# A helical minibinder against a Myxococcales RidA family protein

Target, a RidA family protein from a Myxococcales bacterium: MSKFAVVSTDVPAPIGPYSAAIATTGARTIYVSGQIAINPATQVFEDGDVASQTHMVMRNLGAVLRAGGATYSDLVKVTVYLRDMADFPAVNAIYGTYLSQPFPARATVQAAGLPRAAAVEIDGIAVVDA

Starting binder, 81 residues: SPEEDKKFLDNLFKFYGKLWMLLQEAAQAGDKKLFKKIYEEHKKEMEEKFGKPEETSEEIQPYYKKLLEMLDNLYKNYMSR

In silico complex, binder last:
């Protein structure tokens, strides 16, 4: 097992699909570039609502992980970039449905701008045993 | 149908997002009684509005089940404090 949630009652409770920290013992680290809602079949940015963009982003993230020999369960760190923080509840709900415990450590920020004026961009770090 | 499934999921995710915001606000206030009340009432309302996961289409079920797992997990995390 290459991924361990760090748990402590001395830190704020995780109220969401994230861990306070992830510890790892894996041998290989995969750094995933930020994904936006580009349809891999057409190479076109899908300028839909934030929900549809989040689904596409998560599927693109999964595809990159698989190409690197990993799955969502190997994610240890994720950063979510939002065009608008008001979208956080919607993005948070969809994001969590692609993952399982222990959830990656996570930060979410509102960006001054995103590529293609995307509503959401997500990057990640995965760790696998080899 | 795919269109009906998409509309159902959109409504389900919106419901969960609102519930999550209310739980975050109760937690920020340190109000465990309100947090528990919100969780219990909205979990019941979710079942009334959307049914049980096994009653939904195969396309919906994995998302719905994950949302319920996420909800139970955050409840346990907060209430254990």
């Amino acid at each position: 097992m290459s991924k361990f949630a760090v748990v402590s009652t001395d830190v704020p409770a995780p109220i969401g699909p994230y861990s306070a920290a992830i510890a790892t013992t894996g041998a290989r680290t995969i750094y995933v570039s930020g994904q936006i809602a580009i349809n891999p079949a057409t190479q076109v940015f899908e300028d839909g609502d934030v929900a549809s963009q989040t689904h596409m982003v998560m599927r693109n993230l999964g595809a990159v992980l698989r190409a690197g020999g990993a799955t969502y369960s190997d994610l240890v760190k994720v950063t979510v970039y939002l065009r608008d923080m008001a979208d956080f509840p919607a993005v948070n709900a969809i994001y969590g449905t692609y993952l399982s415990q222990p959830f990656p450590a996570r930060a979410t920020v509102q960006a001054a701008g995103l590529p293609r004026a995307a509503a959401v961009e997500i990057d990640g770090i995965a760790v696998v045993d080899a | 149908s795919p269109e009906e499934d998409k509309k159902f999921l959109d409504n389900l995710f919106k419901f969960y997002g609102k519930l999550w915001m209310l739980l975050q606000e109760a937690a920020q206030a340190g109000d465990k009684k309100l947090f528990k009340k919100i969780y219990e009432e909205h979990k019941k309302e979710m079942e009334e509005k959307f049914g049980k996961p096994e009653e939904t289409s195969e396309e919906i079920q994995p998302y719905y089940k994950k949302l319920l797992e996420m909800l139970d997990n955050l409840y346990k995390n907060y209430m254990s404090r």

The site combined a helical face of the target (H55 and F88 to Y98) with two loops, S8 to Y18 and L99 to Q101. The binder met it mainly through helices 1 and 3. All structures and binding effects described here came from computation, and none was measured. Each trial was built on and compared with the baseline, the best design up to that point.

## The helical face and its flanking loops

In trial 1, F13A+Q24E+N77F sharply decreased predicted affinity. In the baseline, binder F13 on helix 1 lay against target H55, A93, I94 and T97, Q24 rested on target I15, and N77 on helix 3 hydrogen-bonded to the backbone of target P14. The variant could not be placed reliably on the target. Trading a phenyl ring for a methyl group may have left a gap, but the three effects could not be separated.

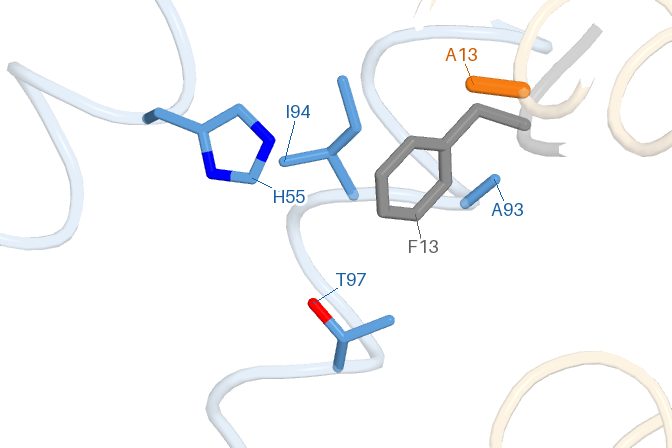
Binder F13A beside target H55, A93, I94 and T97, with the old side chain gray, the new one orange and target residues blue. In every panel, a dashed line is a polar contact in that particular model; the text goes by what most predictions agree on, which may be fewer bonds.

With F13A+Q24E+L74A in trial 2, the modelled complex seemed far more loosely bound. Binder L74, on helix 3, had packed against target I15, as had Q24. No dependable pose emerged. The shared F13A+Q24E pair was thus a suspect, since it would remove bulk from the helical face and put a charge near an isoleucine.

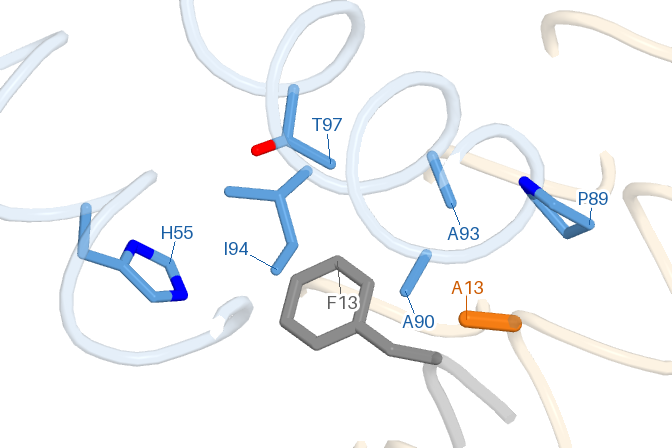
Binder F13A with target H55, P89, A90, A93, I94 and T97.

The F13M+A27S+Y78V variant of trial 3 was predicted to be a much weaker binder than the baseline. Binder A27 had grazed target I15, and Y78 had packed on it. The variant's placement was uncertain. Methionine keeps position 13 hydrophobic but lacks a flat ring, while the other substitutions made the surroundings of I15 more polar and less bulky; any of these could have mattered.

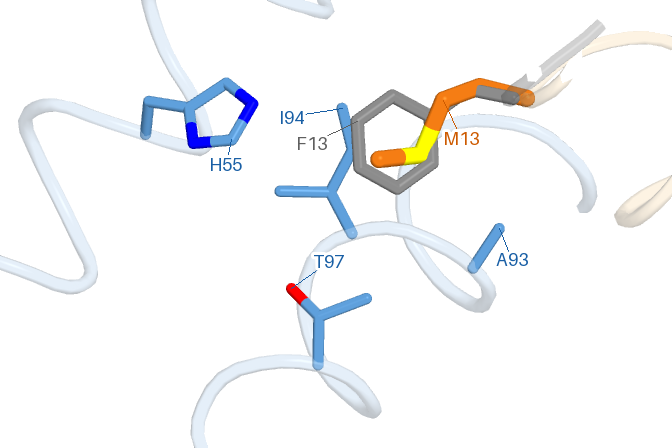
Binder F13M among target H55, A93, I94 and T97.

Trial 4, G17L+N73H+R81G, showed far poorer computed binding. Binder G17 had sat just within reach of target P89, N73 had hydrogen-bonded to target Q101, and the terminal R81 had bonded to the backbone of target S8 and V11. With no trustworthy pose, crowding by leucine and loss of the arginine's bonds remained only possible explanations.

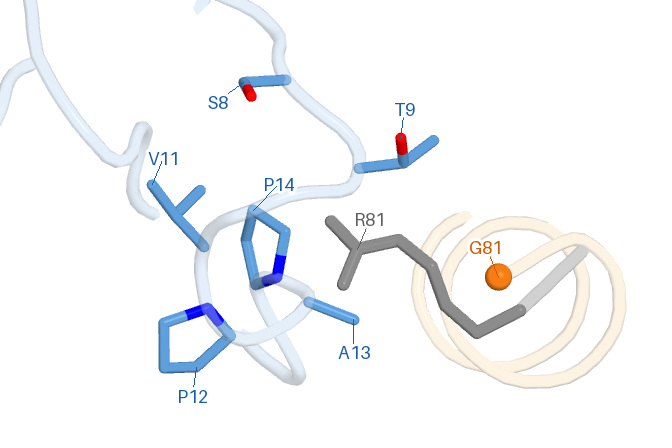
Binder R81G, laid onto the earlier design's pose, near target S8, T9 and V11 to P14.

In trial 5, predicted affinity fell steeply after K66Q alone. Binder K66, on helix 3, had lain along target T97 and hydrogen-bonded to S100 and the backbone of L99. The glutamine variant had no well-defined binding mode. Lysine's reach and positive charge probably suit this spot, where a helix ends and tends to leave backbone carbonyls exposed.

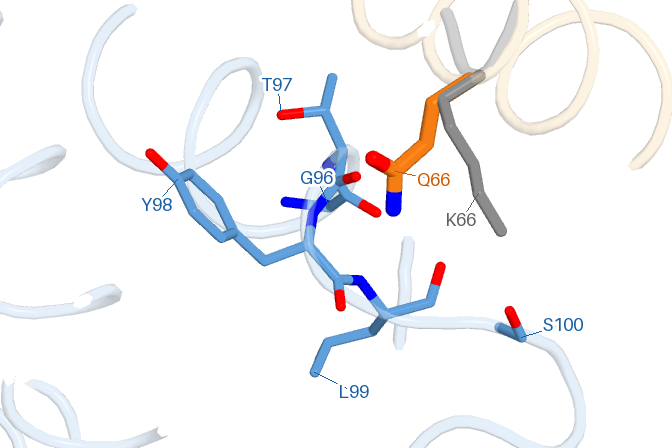
Binder K66Q, laid onto the earlier design's pose, beside target G96 to S100.

## The binder's rim and outer surface

With Q28W+Y63F+N77F in trial 6, the modelled complex seemed more tightly bound. Binder Q28 had made no steady contact, whereas W28 hydrogen-bonded to the backbone of target A13. F63 kept the tyrosine's packing on target H55, T97 and Y98, suggesting that the hydroxyl was dispensable. F77 gave up the asparagine's hydrogen bond and lay against target A13 and P14, small nonpolar residues that suit a ring.

Elsewhere, binder K6 formed a salt bridge with target D49, although binder D10 also came near that like charge. Binder W20 reached target G16, while F13 and M70 lost some packing. No single substitution could be credited, and all three entered the baseline.

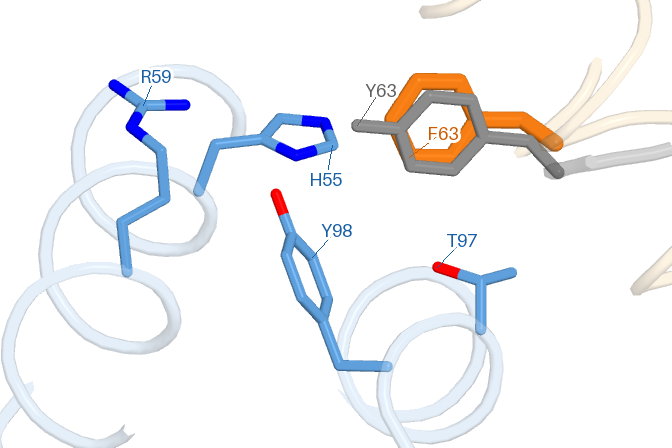
Binder Y63F with target H55, R59, T97 and Y98.

The K65E variant of trial 7 was predicted to bind about as well as the baseline and was not kept. Neither residue at this helix 3 position made steady contact with the target, which probably explained why a charge reversal right beside K66 mattered so little.

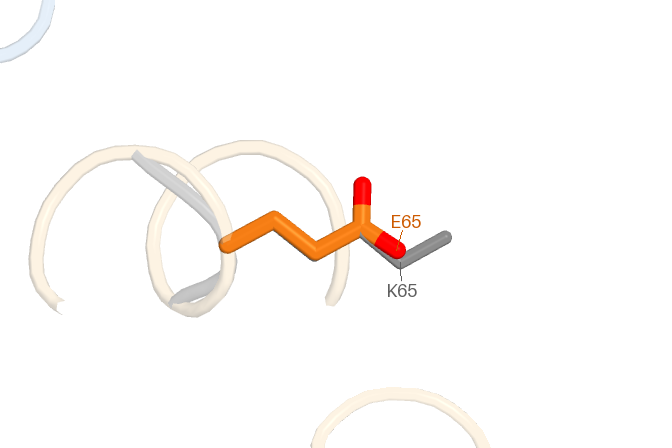
Binder K65E, with no target residue close enough to be drawn.

Trial 8, K18Q, showed essentially unchanged computed binding and was not kept either. Both lysine and glutamine only brushed target P89 from helix 1. The hydrogen bond from binder W28 to target A13 disappeared, hinting that this bond was not essential.

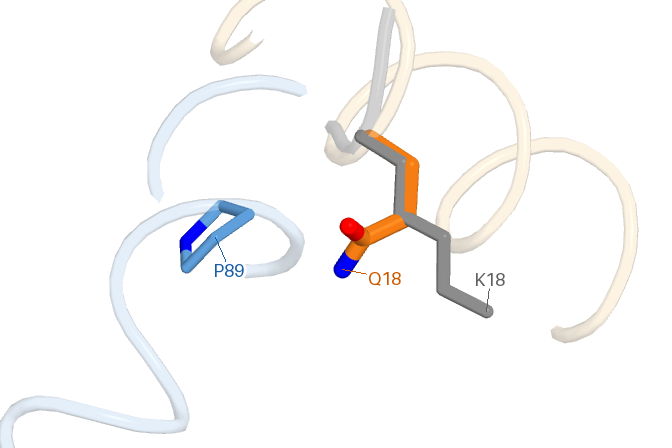
Binder K18Q next to target P89.

## Around the target's I15 loop

In trial 9, L23V+N73S+L74V greatly lowered predicted affinity. Binder L74 had packed on target I15, while L23 had only skimmed I15 and N73 had by now only skimmed Q101. The model found no convincing pose. Valine branches close to the backbone and favors helices less than leucine, so the cause could have been the binder's own structure as much as lost contact.

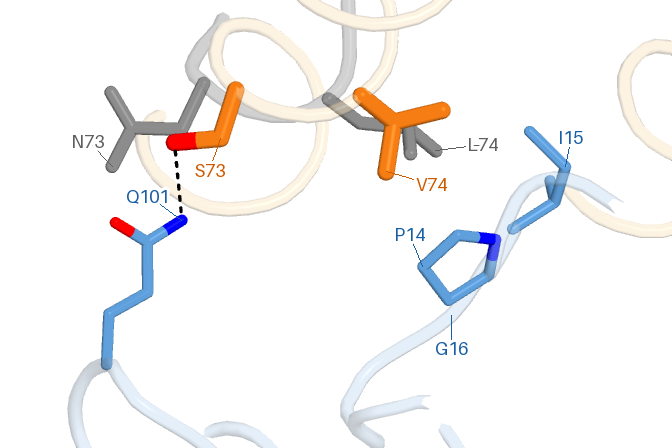
Binder L74V and N73S with target P14, I15, G16 and Q101.

With G17F+W20N+F63I in trial 10, the complex was modelled as much more loosely bound. Binder W20 had bridged two parts of the site, hydrogen-bonding to the backbone of target I15 and packing on G16, F88, P89 and N92. Asparagine could hardly cover that area. However, a ring also arrived at binder position 17, close to target P89 and A93, and the ring on target H55, T97 and Y98 was removed. The pose was too uncertain to apportion the loss.

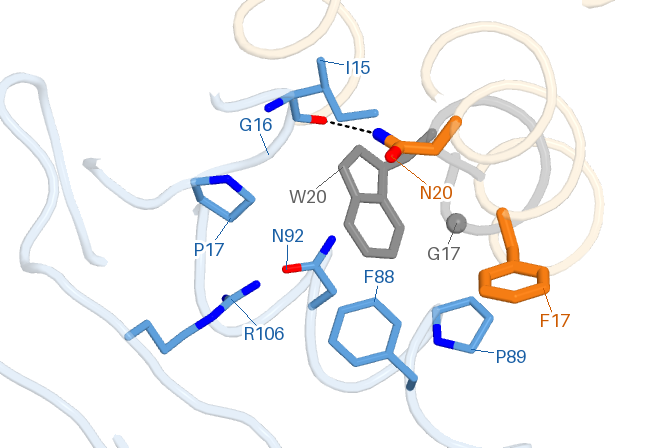
Binder W20N and G17F with target I15, G16, P17, F88, P89, N92 and R106.

The L74D variant of trial 11 was predicted to be a stronger binder and became the baseline. Leucine had simply packed on target I15; aspartate kept that contact and added a hydrogen bond to the backbone of target G16. A short carboxylate is a good acceptor for an exposed backbone NH, which likely explained the gain. Binder W20 and F35 also settled against I15, and W28 against target P12, while Q24 eased away from I15 and M70 from T97.

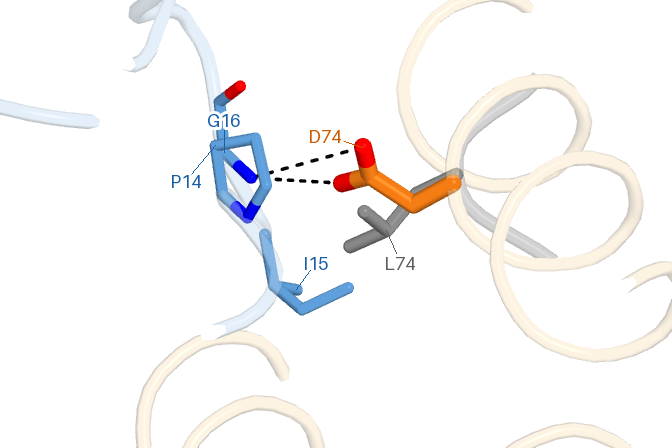
Binder L74D beside target P14, I15 and G16.

Trial 12, F13A+Q24E+D74A, showed much poorer predicted binding. It removed the ring on target H55, A93 and I94, put a charge near I15 and Y18, and deleted the carboxylate bonded to G16. No reliable pose was obtained. Because F13A+Q24E had already accompanied large losses, the result said little about D74 itself.

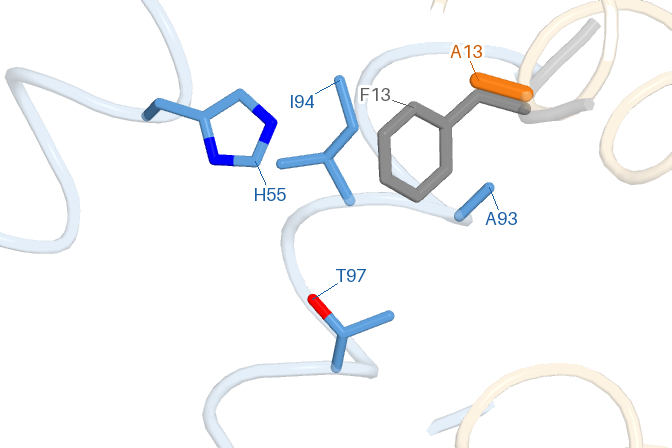
Binder F13A facing target H55, A93, I94 and T97.

## The T97 patch and its neighbors

In trial 13, F13A+L22K+Q24E strongly decreased computed affinity. Here the contacts could be compared. Binder A13 touched only target I94, losing the phenylalanine's hold on H55 and A93. E24 packed on target I15 and hydrogen-bonded to Y18, and position 22 stayed clear of the target.

Other binder residues shifted: F63 gained target I94 but lost Y98, M70 regained T97, W20 left P89, and K66 lost its bond to S100. Since E24 gained contacts, the missing ring was the likeliest cause, although it was never tested alone.

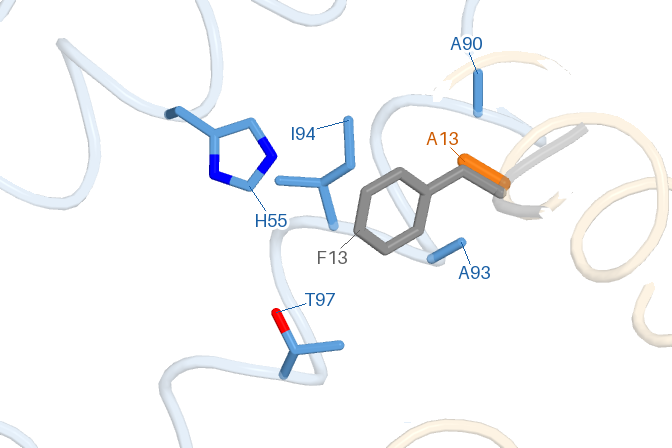
Binder F13A with target H55, A90, A93, I94 and T97.

With F13T+L67Q+M70W in trial 14, the predicted complex seemed far looser. Besides the F13 contacts, binder L67 had covered target A93 and T97, and M70 had fitted against P17 and G96. The variant lacked a credible pose. Two polar residues in a largely nonpolar patch, plus a bulky indole in place of a flexible chain, plausibly spoiled the fit.

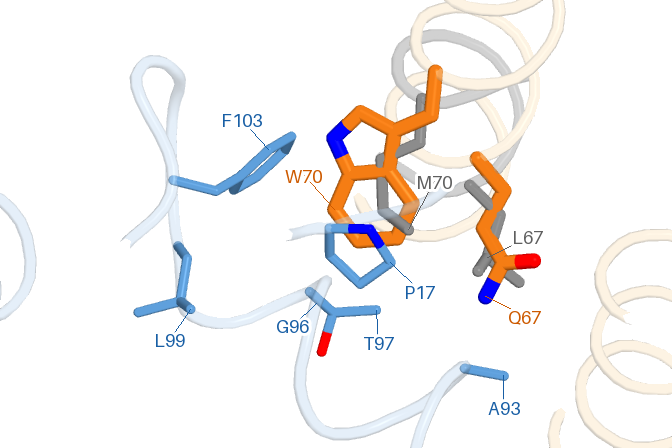
Binder M70W and L67Q with target P17, A93, G96, T97, L99 and F103.

The Y16I+G17S+K66A variant of trial 15 was computed to be a far weaker binder than the baseline. Binder Y16 had rested on target A93, with G17 barely reaching P89 and A93. The new arrangement could not be established. Alanine cannot make the lysine's bonds to target L99 and S100, so the result agreed with K66Q, though the helix 1 substitutions may have contributed.

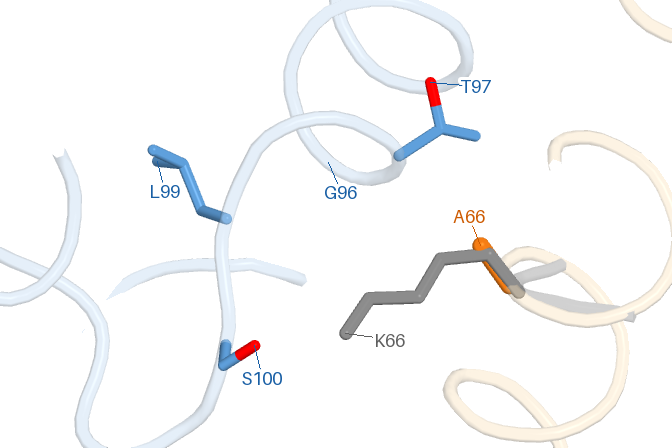
Binder K66A, laid onto the earlier design's pose, near target G96, T97, L99 and S100.

## Helix 3 and the binder's tail

Trial 16, M21R+F63L+F77Y, showed poorer predicted binding, though the drop was not among the steep ones. Binder M21 had packed on target P89, but arginine only grazed F88 and P89. L63 kept target T97 while losing H55 and Y98. Y77 lay on target A13 and P14 instead of P14 and I15, and binder Q24 returned to I15. Thinner packing at positions 21 and 63 was a reasonable explanation.

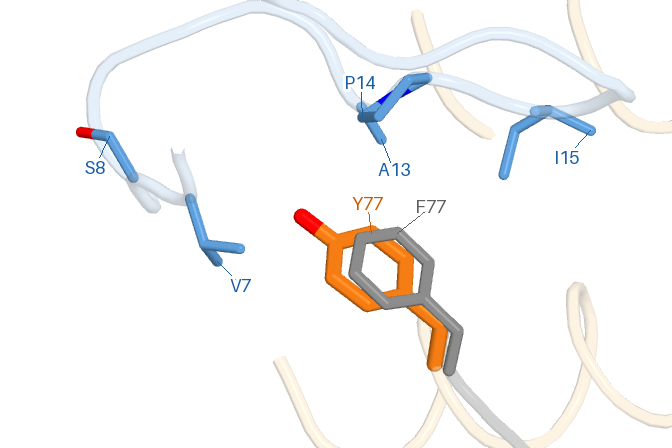
Binder F77Y with target V7, S8, A13, P14 and I15.

In trial 17, predicted affinity dropped sharply with F63M+N73D+D74Y. These took the ring away from target H55, T97 and Y98, placed an acid near Q101, and replaced the partner of the G16 backbone with a large aromatic. The binding mode was unresolved. Tyrosine may have been too big for the space beside the loop, but its effect was not isolated.

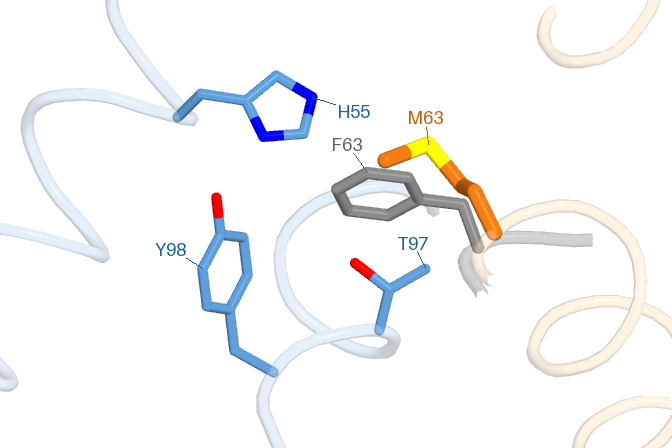
Binder F63M against target H55, T97 and Y98.

With T56V in trial 18, the modelled complex seemed about as tightly bound as before, and the baseline stood. This binder loop position had no steady target contact as either residue, so exchanging a hydroxyl for a methyl presumably left the interface alone.

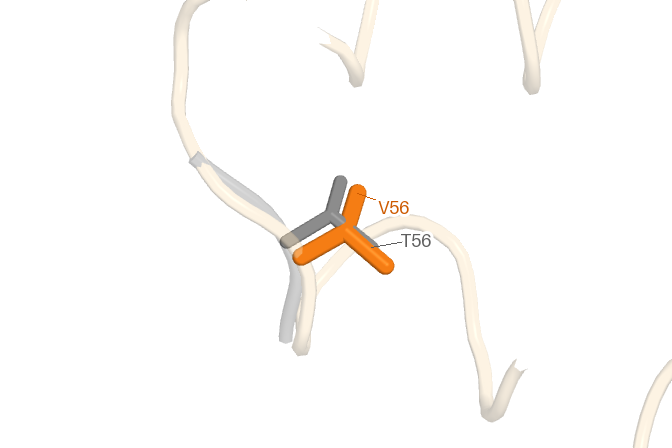
Binder T56V, with no target residue near enough to show.

The Y16E+N73S+R81M variant of trial 19 was predicted to be a much weaker binder. Binder E16 barely reached target A93, where tyrosine had packed. S73 gained a hydrogen bond to target Q101, and M81 added T9 to the arginine's contact with A13. Binder Q24 also bonded to the backbone of target A13.

Meanwhile, binder W20 moved toward target P17 and A93, losing its packing on I15 and F88 and its bond to the I15 backbone. Y16 may have braced this tryptophan one helical turn away, and the peripheral gains apparently could not offset its displacement.

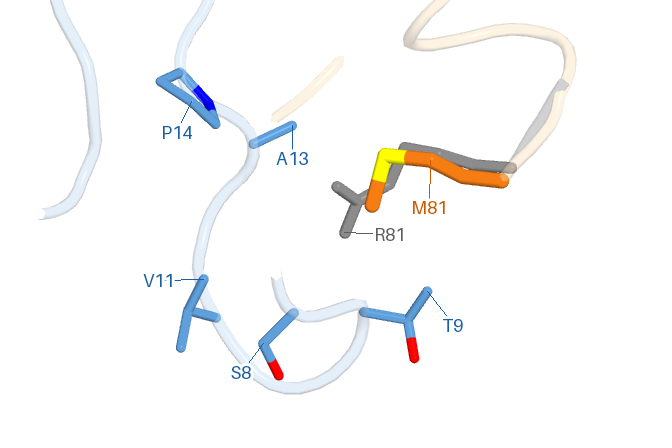
Binder R81M with target S8, T9, V11, A13 and P14.

## What the target wants from a binder

The best design came from trial 11 and carried Q28W+Y63F+L74D+N77F. It had a confidently modelled interface and was predicted to bind better than the start.

Final binder: SPEEDKKFLDNLFKFYGKLWMLLQEAAWAGDKKLFKKIYEEHKKEMEEKFGKPEETSEEIQPFYKKLLEMLDNDYKFYMSR

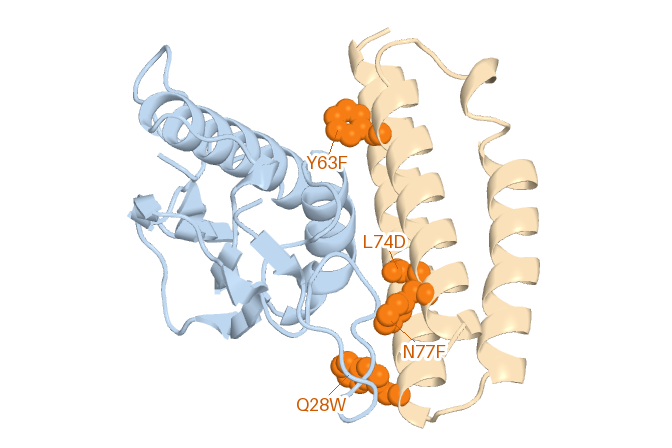
The final complex, with the target pale blue, the binder pale orange and side chains that differ from the start as orange spheres.

On the target's helical face, the predictions favored aromatic rings at binder positions 13 and 63, around target H55, with Y16, M21, L67 and M70 supplying nonpolar cover nearby. Binder W20 linked that face to the I15 loop. Around the loop, the favored design placed aromatics at binder positions 28, 35, 77 and 78 against target P12 to I15. These preferences rested on contacts and grouped substitutions, so individual contributions stayed uncertain.

The clearest evidence concerned two charged binder residues that bonded to the target's backbone: lysine at 66, reaching L99 and the neighboring S100, and aspartate at 74, reaching G16. The predictions favored keeping both. They disfavored sets of substitutions that shrank the central aromatics, made the nonpolar patch polar or enlarged G17, whereas the changes tried at binder positions 18, 56 and 65 made little predicted difference.